# Designing a minibinder against a Nudix hydrolase domain

The target was a Nudix hydrolase domain-containing protein from Planctomycetota.

Target sequence: MNELSHRIKVFVFRMREARPDYLLLRGAQGLESFWGPVHGPVGFGEQLESAIQREVKDDVGIARPLDVIDLRMPARWVVGDEEIIEWAYGFRALDAGEQLELDGRWSAFRWAGFSEAYPALELENDRAAIARLHSLLGAA

Starting binder sequence: SNNKFGGEYLDPEETGLHLYVLALGKILADVVEWKKKGYSKEEILKEAEKALKELKEKYKEDVPEESFKKYKKEFRKKVKEELQ

All structures and binding effects described here were predicted by computation, and none was measured experimentally.

## The binder's first helix and N-terminal loop

The first candidate, F5A/L22N/L28E, was strongly disfavored by the calculation. On binder helix 1, L22 had packed against target H6, L48 and W87, and L28 against target F44, while loop residue F5 only grazed the surface. The candidate could not be placed reliably. Making both leucines polar probably removed useful hydrophobic packing, though their effects were not separated. The starting sequence remained the working design.

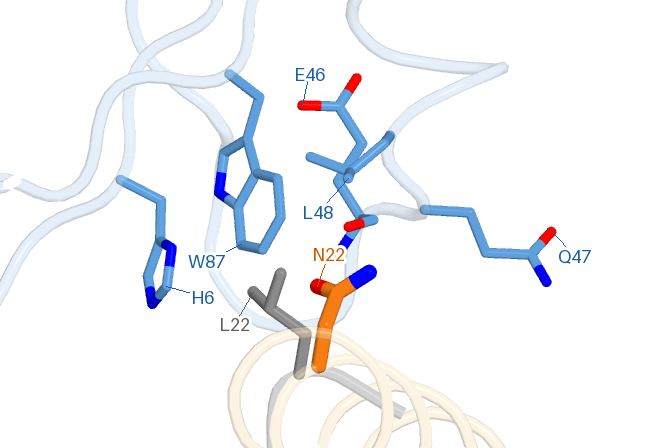
L22N overlaid on the earlier pose, with the old side chain gray, the new one orange, and target H6, E46, Q47, L48 and W87 blue. Here and below, any dashes link polar atoms that lie close in one sampled model; a bond that most other predictions lack is treated as absent in the text.

G7F/L10F/K26Y was predicted to destabilize the complex greatly. Binder L10 had formed a backbone hydrogen bond with target P74 and nestled among P74, A75, R76 and I85. Binder G7 had skimmed the surface nearby, and K26 had rested against target G45 and Q47. No dependable binding geometry emerged, so crowding by the new aromatic rings was only a possible explanation.

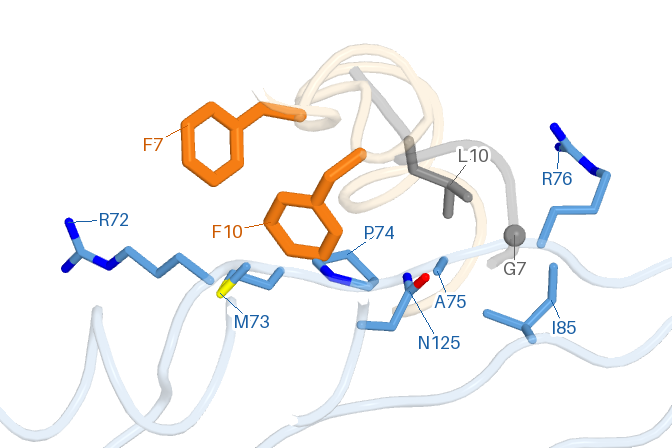
L10F and G7F overlaid on the earlier pose, near target P74, A75, R76, I85 and N125.

## Around target F44 and N125

With N3A/G25N/I27A, the modelled interaction got stronger, and this became the working design. Binder G25 had only brushed target F44 and G45, whereas asparagine supplied a side chain that lay against F44. Binder positions 3 and 27 had no lasting target contact before or after. The added packing was a plausible source of the gain, although G25N was never tested alone.

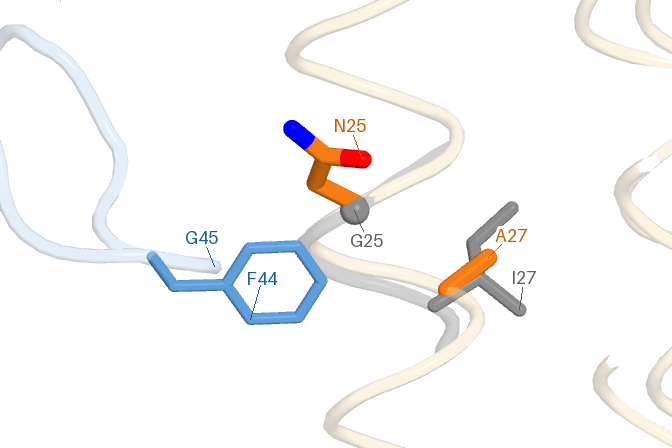
G25N and I27A, with target F44 and G45.

F5N/D11T/E61D left the predicted stability about the same and was not kept. Binder F5 gave up a glancing contact with target E124 and N125, and binder positions 11 and 61 stayed unengaged. The phenylalanine ring therefore seemed dispensable in this setting.

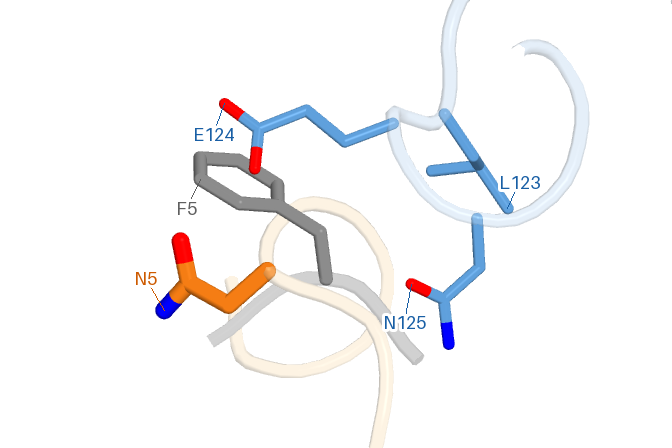
F5N beside target L123, E124 and N125.

## The target surface around P74, R76 and W87

The calculation strongly disfavored G7L/L10N/L19V. Binder L10 had occupied the patch around target P74 and I85, L19 had leaned on target W87, and G7 had lain close to target W77. The new contacts could not be established with confidence. A polar asparagine probably suited the largely nonpolar patch poorly, but the shorter valine or the loss of flexible glycine could also have contributed.

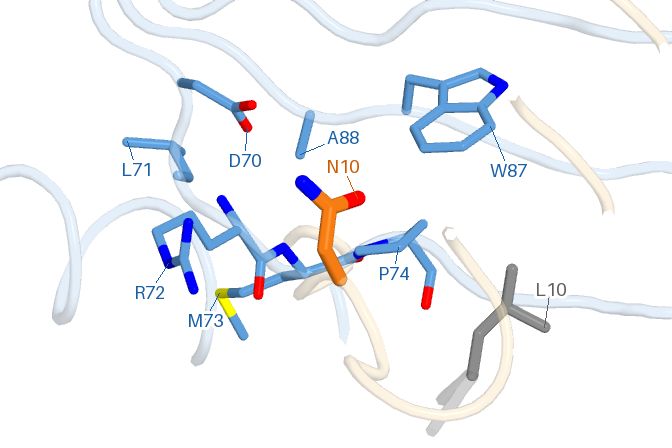
L10N overlaid on the earlier pose, near target R72, M73, P74 and W87.

E8W/H18N/K26S made little difference to the modelled interaction, so the working design stood. Binder W8 kept the backbone hydrogen bond to target R76, which requires no particular side chain, and added packing on that residue. Binder N18 still met target H6, I85 and W87 but no longer reached L4, and the short S26 scarcely reached target Q47. Meanwhile, binder F5 settled against target A75, W77 and N125. Gains and losses may have cancelled.

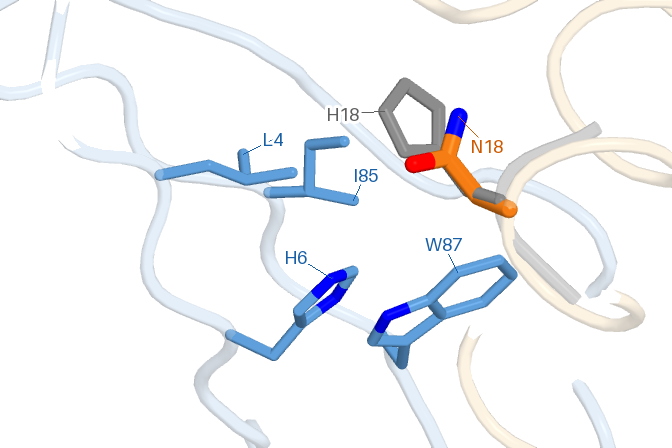
H18N with target L4, H6, I85 and W87.

For F5L/G7Q/E14S, the modelled interaction got much weaker. Binder Q7 packed against target W77 and hydrogen-bonded to N125, while binder L5 and S14 had no steady partners. The binder shifted and gained contacts elsewhere, but its L10 left target A75 and its L22 left target W87. The new hydrogen bonds apparently did not compensate for disturbed hydrophobic packing.

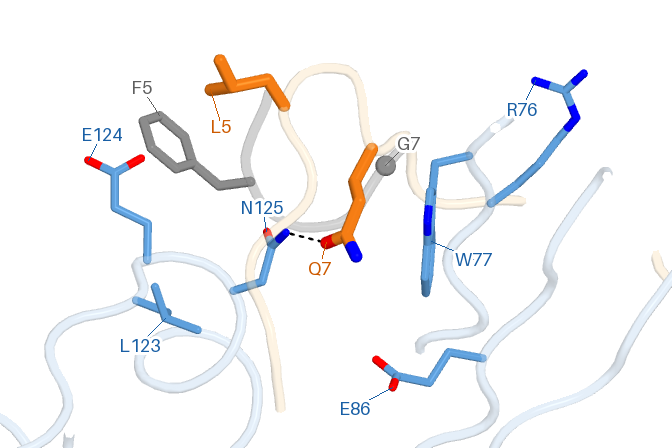
G7Q and F5L near target R76, W77, E124 and N125.

E8A/L10I/K26R was predicted to destabilize the complex. The binder loop kept its backbone hydrogen bonds, but I10 lacked leucine's contacts with target A75 and I85. Isoleucine branches closer to the backbone and may have fitted less well. Binder R26 and Y9 gained hydrogen bonds to the target backbone at G45 and N125, respectively, yet the pose moved and binder L22 again lost target W87.

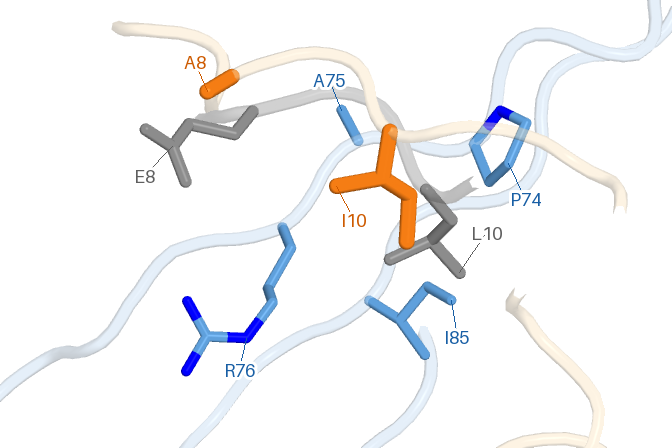
L10I and E8A with target P74, A75, R76 and I85.

## Helix 1 between target L4 and F44

N2K/L22F/N25H was heavily disfavored by the calculation. Binder F22 retained target H6 and L48 and reached V42, E46 and Q47, but lost W87. Binder H25 still lay against target F44, and K2 had no regular contact. Touching more residues was evidently not enough, and the departure from W87 was a reasonable suspect, although the histidine could have shared responsibility.

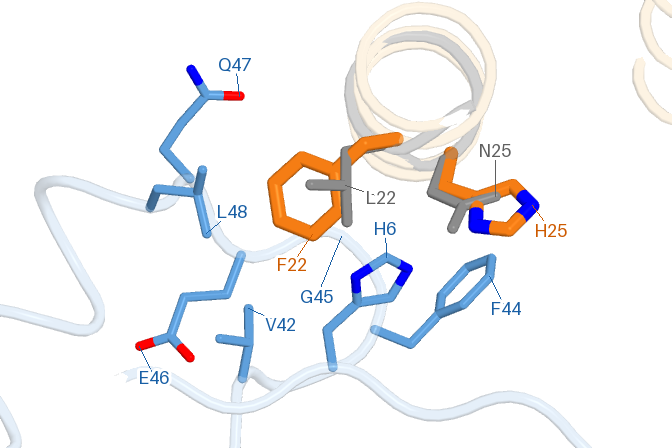
L22F and N25H among target H6, V42, F44, E46, Q47 and L48.

V21I/E66K/Y71Q was predicted to stabilize the complex, and all three edits were carried forward. One carbon larger than valine, binder I21 reached target L4, making a hydrophobic contact that V21 had lacked. Binder A29 also came to rest on target F44. The other edits lay on helix 3 without steady target contacts, so any contribution from them was presumably indirect.

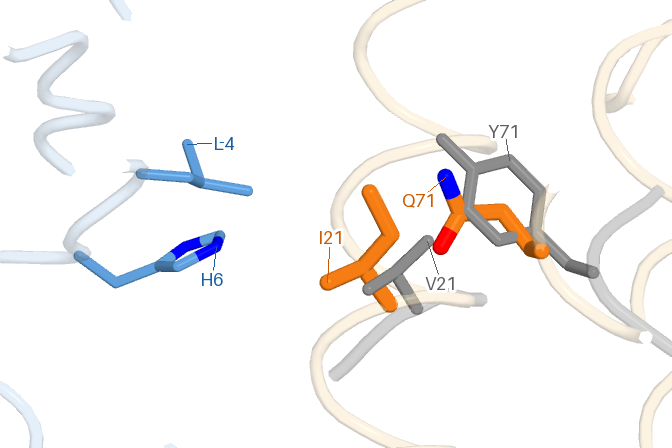
V21I and Y71Q, with target L4 and H6.

F5L/E14V/L28Y made the modelled interaction far weaker. Binder position 5 lost its packing on target L123, and position 14 its faint contact with target R76. Binder Y28 still met target F44, but neighboring A29 no longer did. Binder L10 also lost target A75, and H18 lost target H6. The losses spanned loop and helix and could not be assigned to one edit.

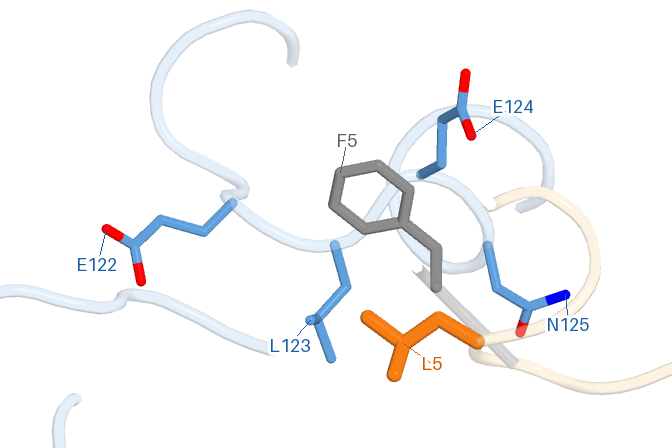
F5L near target E122, L123, E124 and N125.

The calculation favored G16A/A29G/P64S, which became the working design. Binder G29 gave up packing on target F44, and K26 on target G45, but binder N25 gained hydrogen bonds to the target backbone at G43 and G45. Binder H18 exchanged packing on target H6 for a hydrogen bond. Removing a methyl group may have let the target loop settle against the asparagine. Binder A16 and S64 had no lasting target contacts, though alanine could have steadied helix 1.

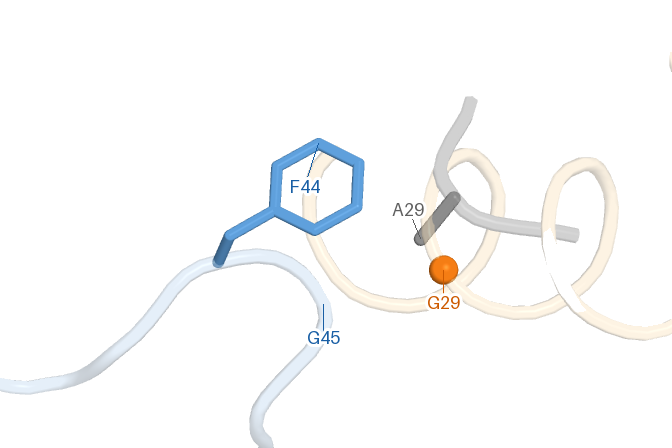
A29G beside target F44 and G45.

## The binder's N-terminus and the helix face toward target W87

With N2A/L19I/K26R, the modelled interaction weakened. Binder I19 still met target W87, R26 still met target Q47, and position 2 merely traded a light touch on target E124 for one on L31. Binder N25, however, lost its packing on target F44. The contacts at the edited positions did little to explain the result.

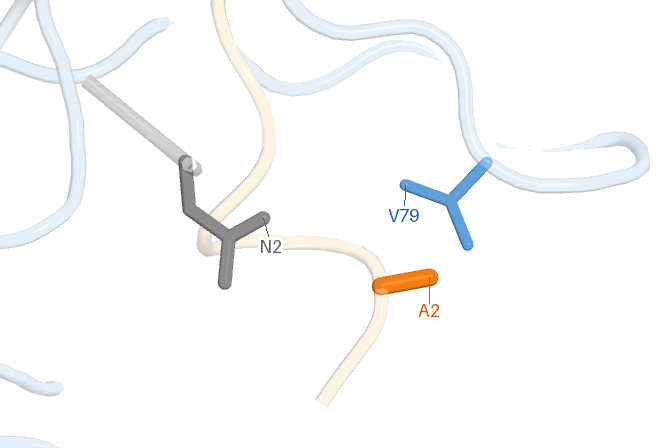
N2A near target V79, with the old binder overlaid on the new pose.

A3Q/G7S/Y9Q was roughly neutral in the calculation and was not adopted. Binder Q9 only skimmed target M73 and A75, where tyrosine had packed. In exchange, binder S7 rested against target W77, and Q3 grazed target W77 and V79. The loop appeared to tolerate some redistribution of its contacts.

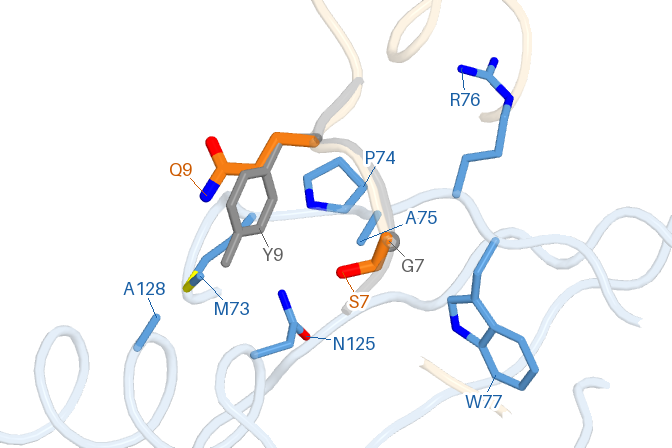
Y9Q and G7S with target M73, P74, A75, W77 and N125.

K4M/L19E/G29V was disfavored by the calculation. Binder M4 gained packing on target L31 and V79, and V29 on target F44, but binder N25 lost its hydrogen bonds to target G43 and G45. This fitted the idea that a side chain at position 29 obstructed those bonds. Binder E19 also put a charge against target W87, which may have carried a cost for shedding water.

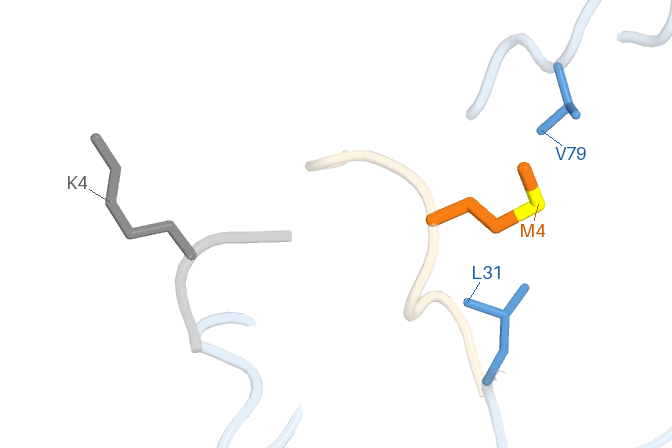
K4M near target L31 and V79, with the old binder overlaid on the new pose.

A3V/L22I/K26E was predicted to destabilize the complex. Binder I22 retained target H6, L48 and W87, E26 added a hydrogen bond to target Q47, and V3 stayed unengaged. These contacts did not account for the decline, although isoleucine may have fitted the same neighbors less snugly.

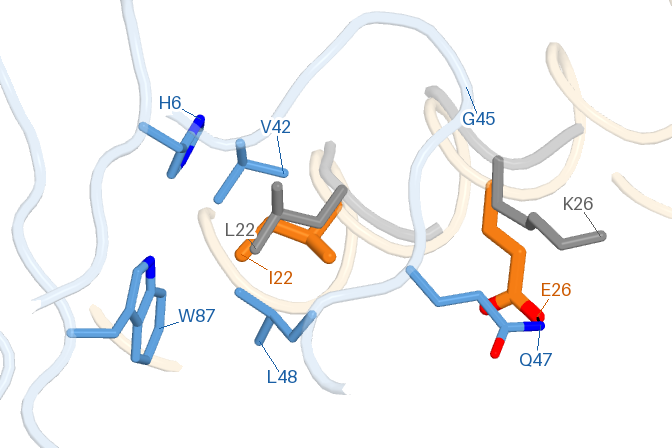
L22I and K26E among target H6, Q47, L48 and W87.

## The interface as a whole

The best design combined N3A/G25N/I27A, V21I/E66K/Y71Q and G16A/A29G/P64S. The calculation favored it greatly over the start, and its interface was predicted with confidence.

Final binder sequence: SNAKFGGEYLDPEETALHLYILALNKALGDVVEWKKKGYSKEEILKEAEKALKELKEKYKEDVSEKSFKKQKKEFRKKVKEELQ

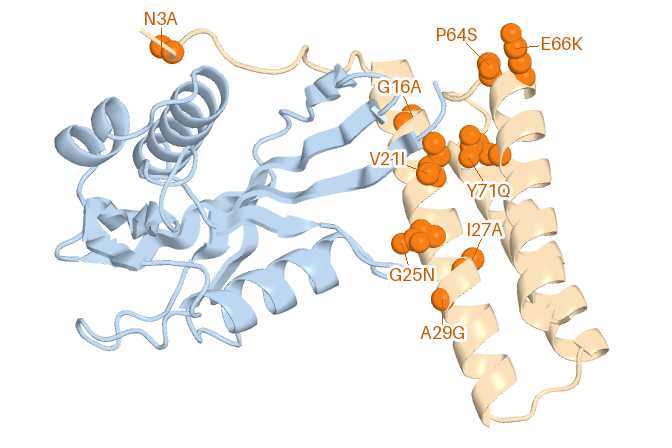
The final complex, with the target pale blue, the binder pale orange, and side chains that differ from the start as orange spheres.

In the binder's loop, the predictions favored backbone hydrogen bonds from positions 8 and 10 to target R76 and P74, with leucine at 10 reaching target I85. On helix 1, they favored leucines at 19 and 22 against target W87, alongside binder T15 and H18, and isoleucine at 21 reaching target L4. Binder E14 formed a salt bridge with target R76, though its value was never isolated.

At the target's F44 loop, the preferred binder combined asparagine at 25, hydrogen-bonding to the backbone of target G43, G45 and E46, with glycine at 29 and nonpolar L28 and V32 against the phenylalanine ring.

The predictions argued against replacing binder L10, L19 or L22, even with isoleucine, against large side chains at position 7, and against gaining peripheral contacts at the expense of target W87 or binder N25's hydrogen bonds. Because every candidate carried several edits, each of these single-position preferences remained an inference.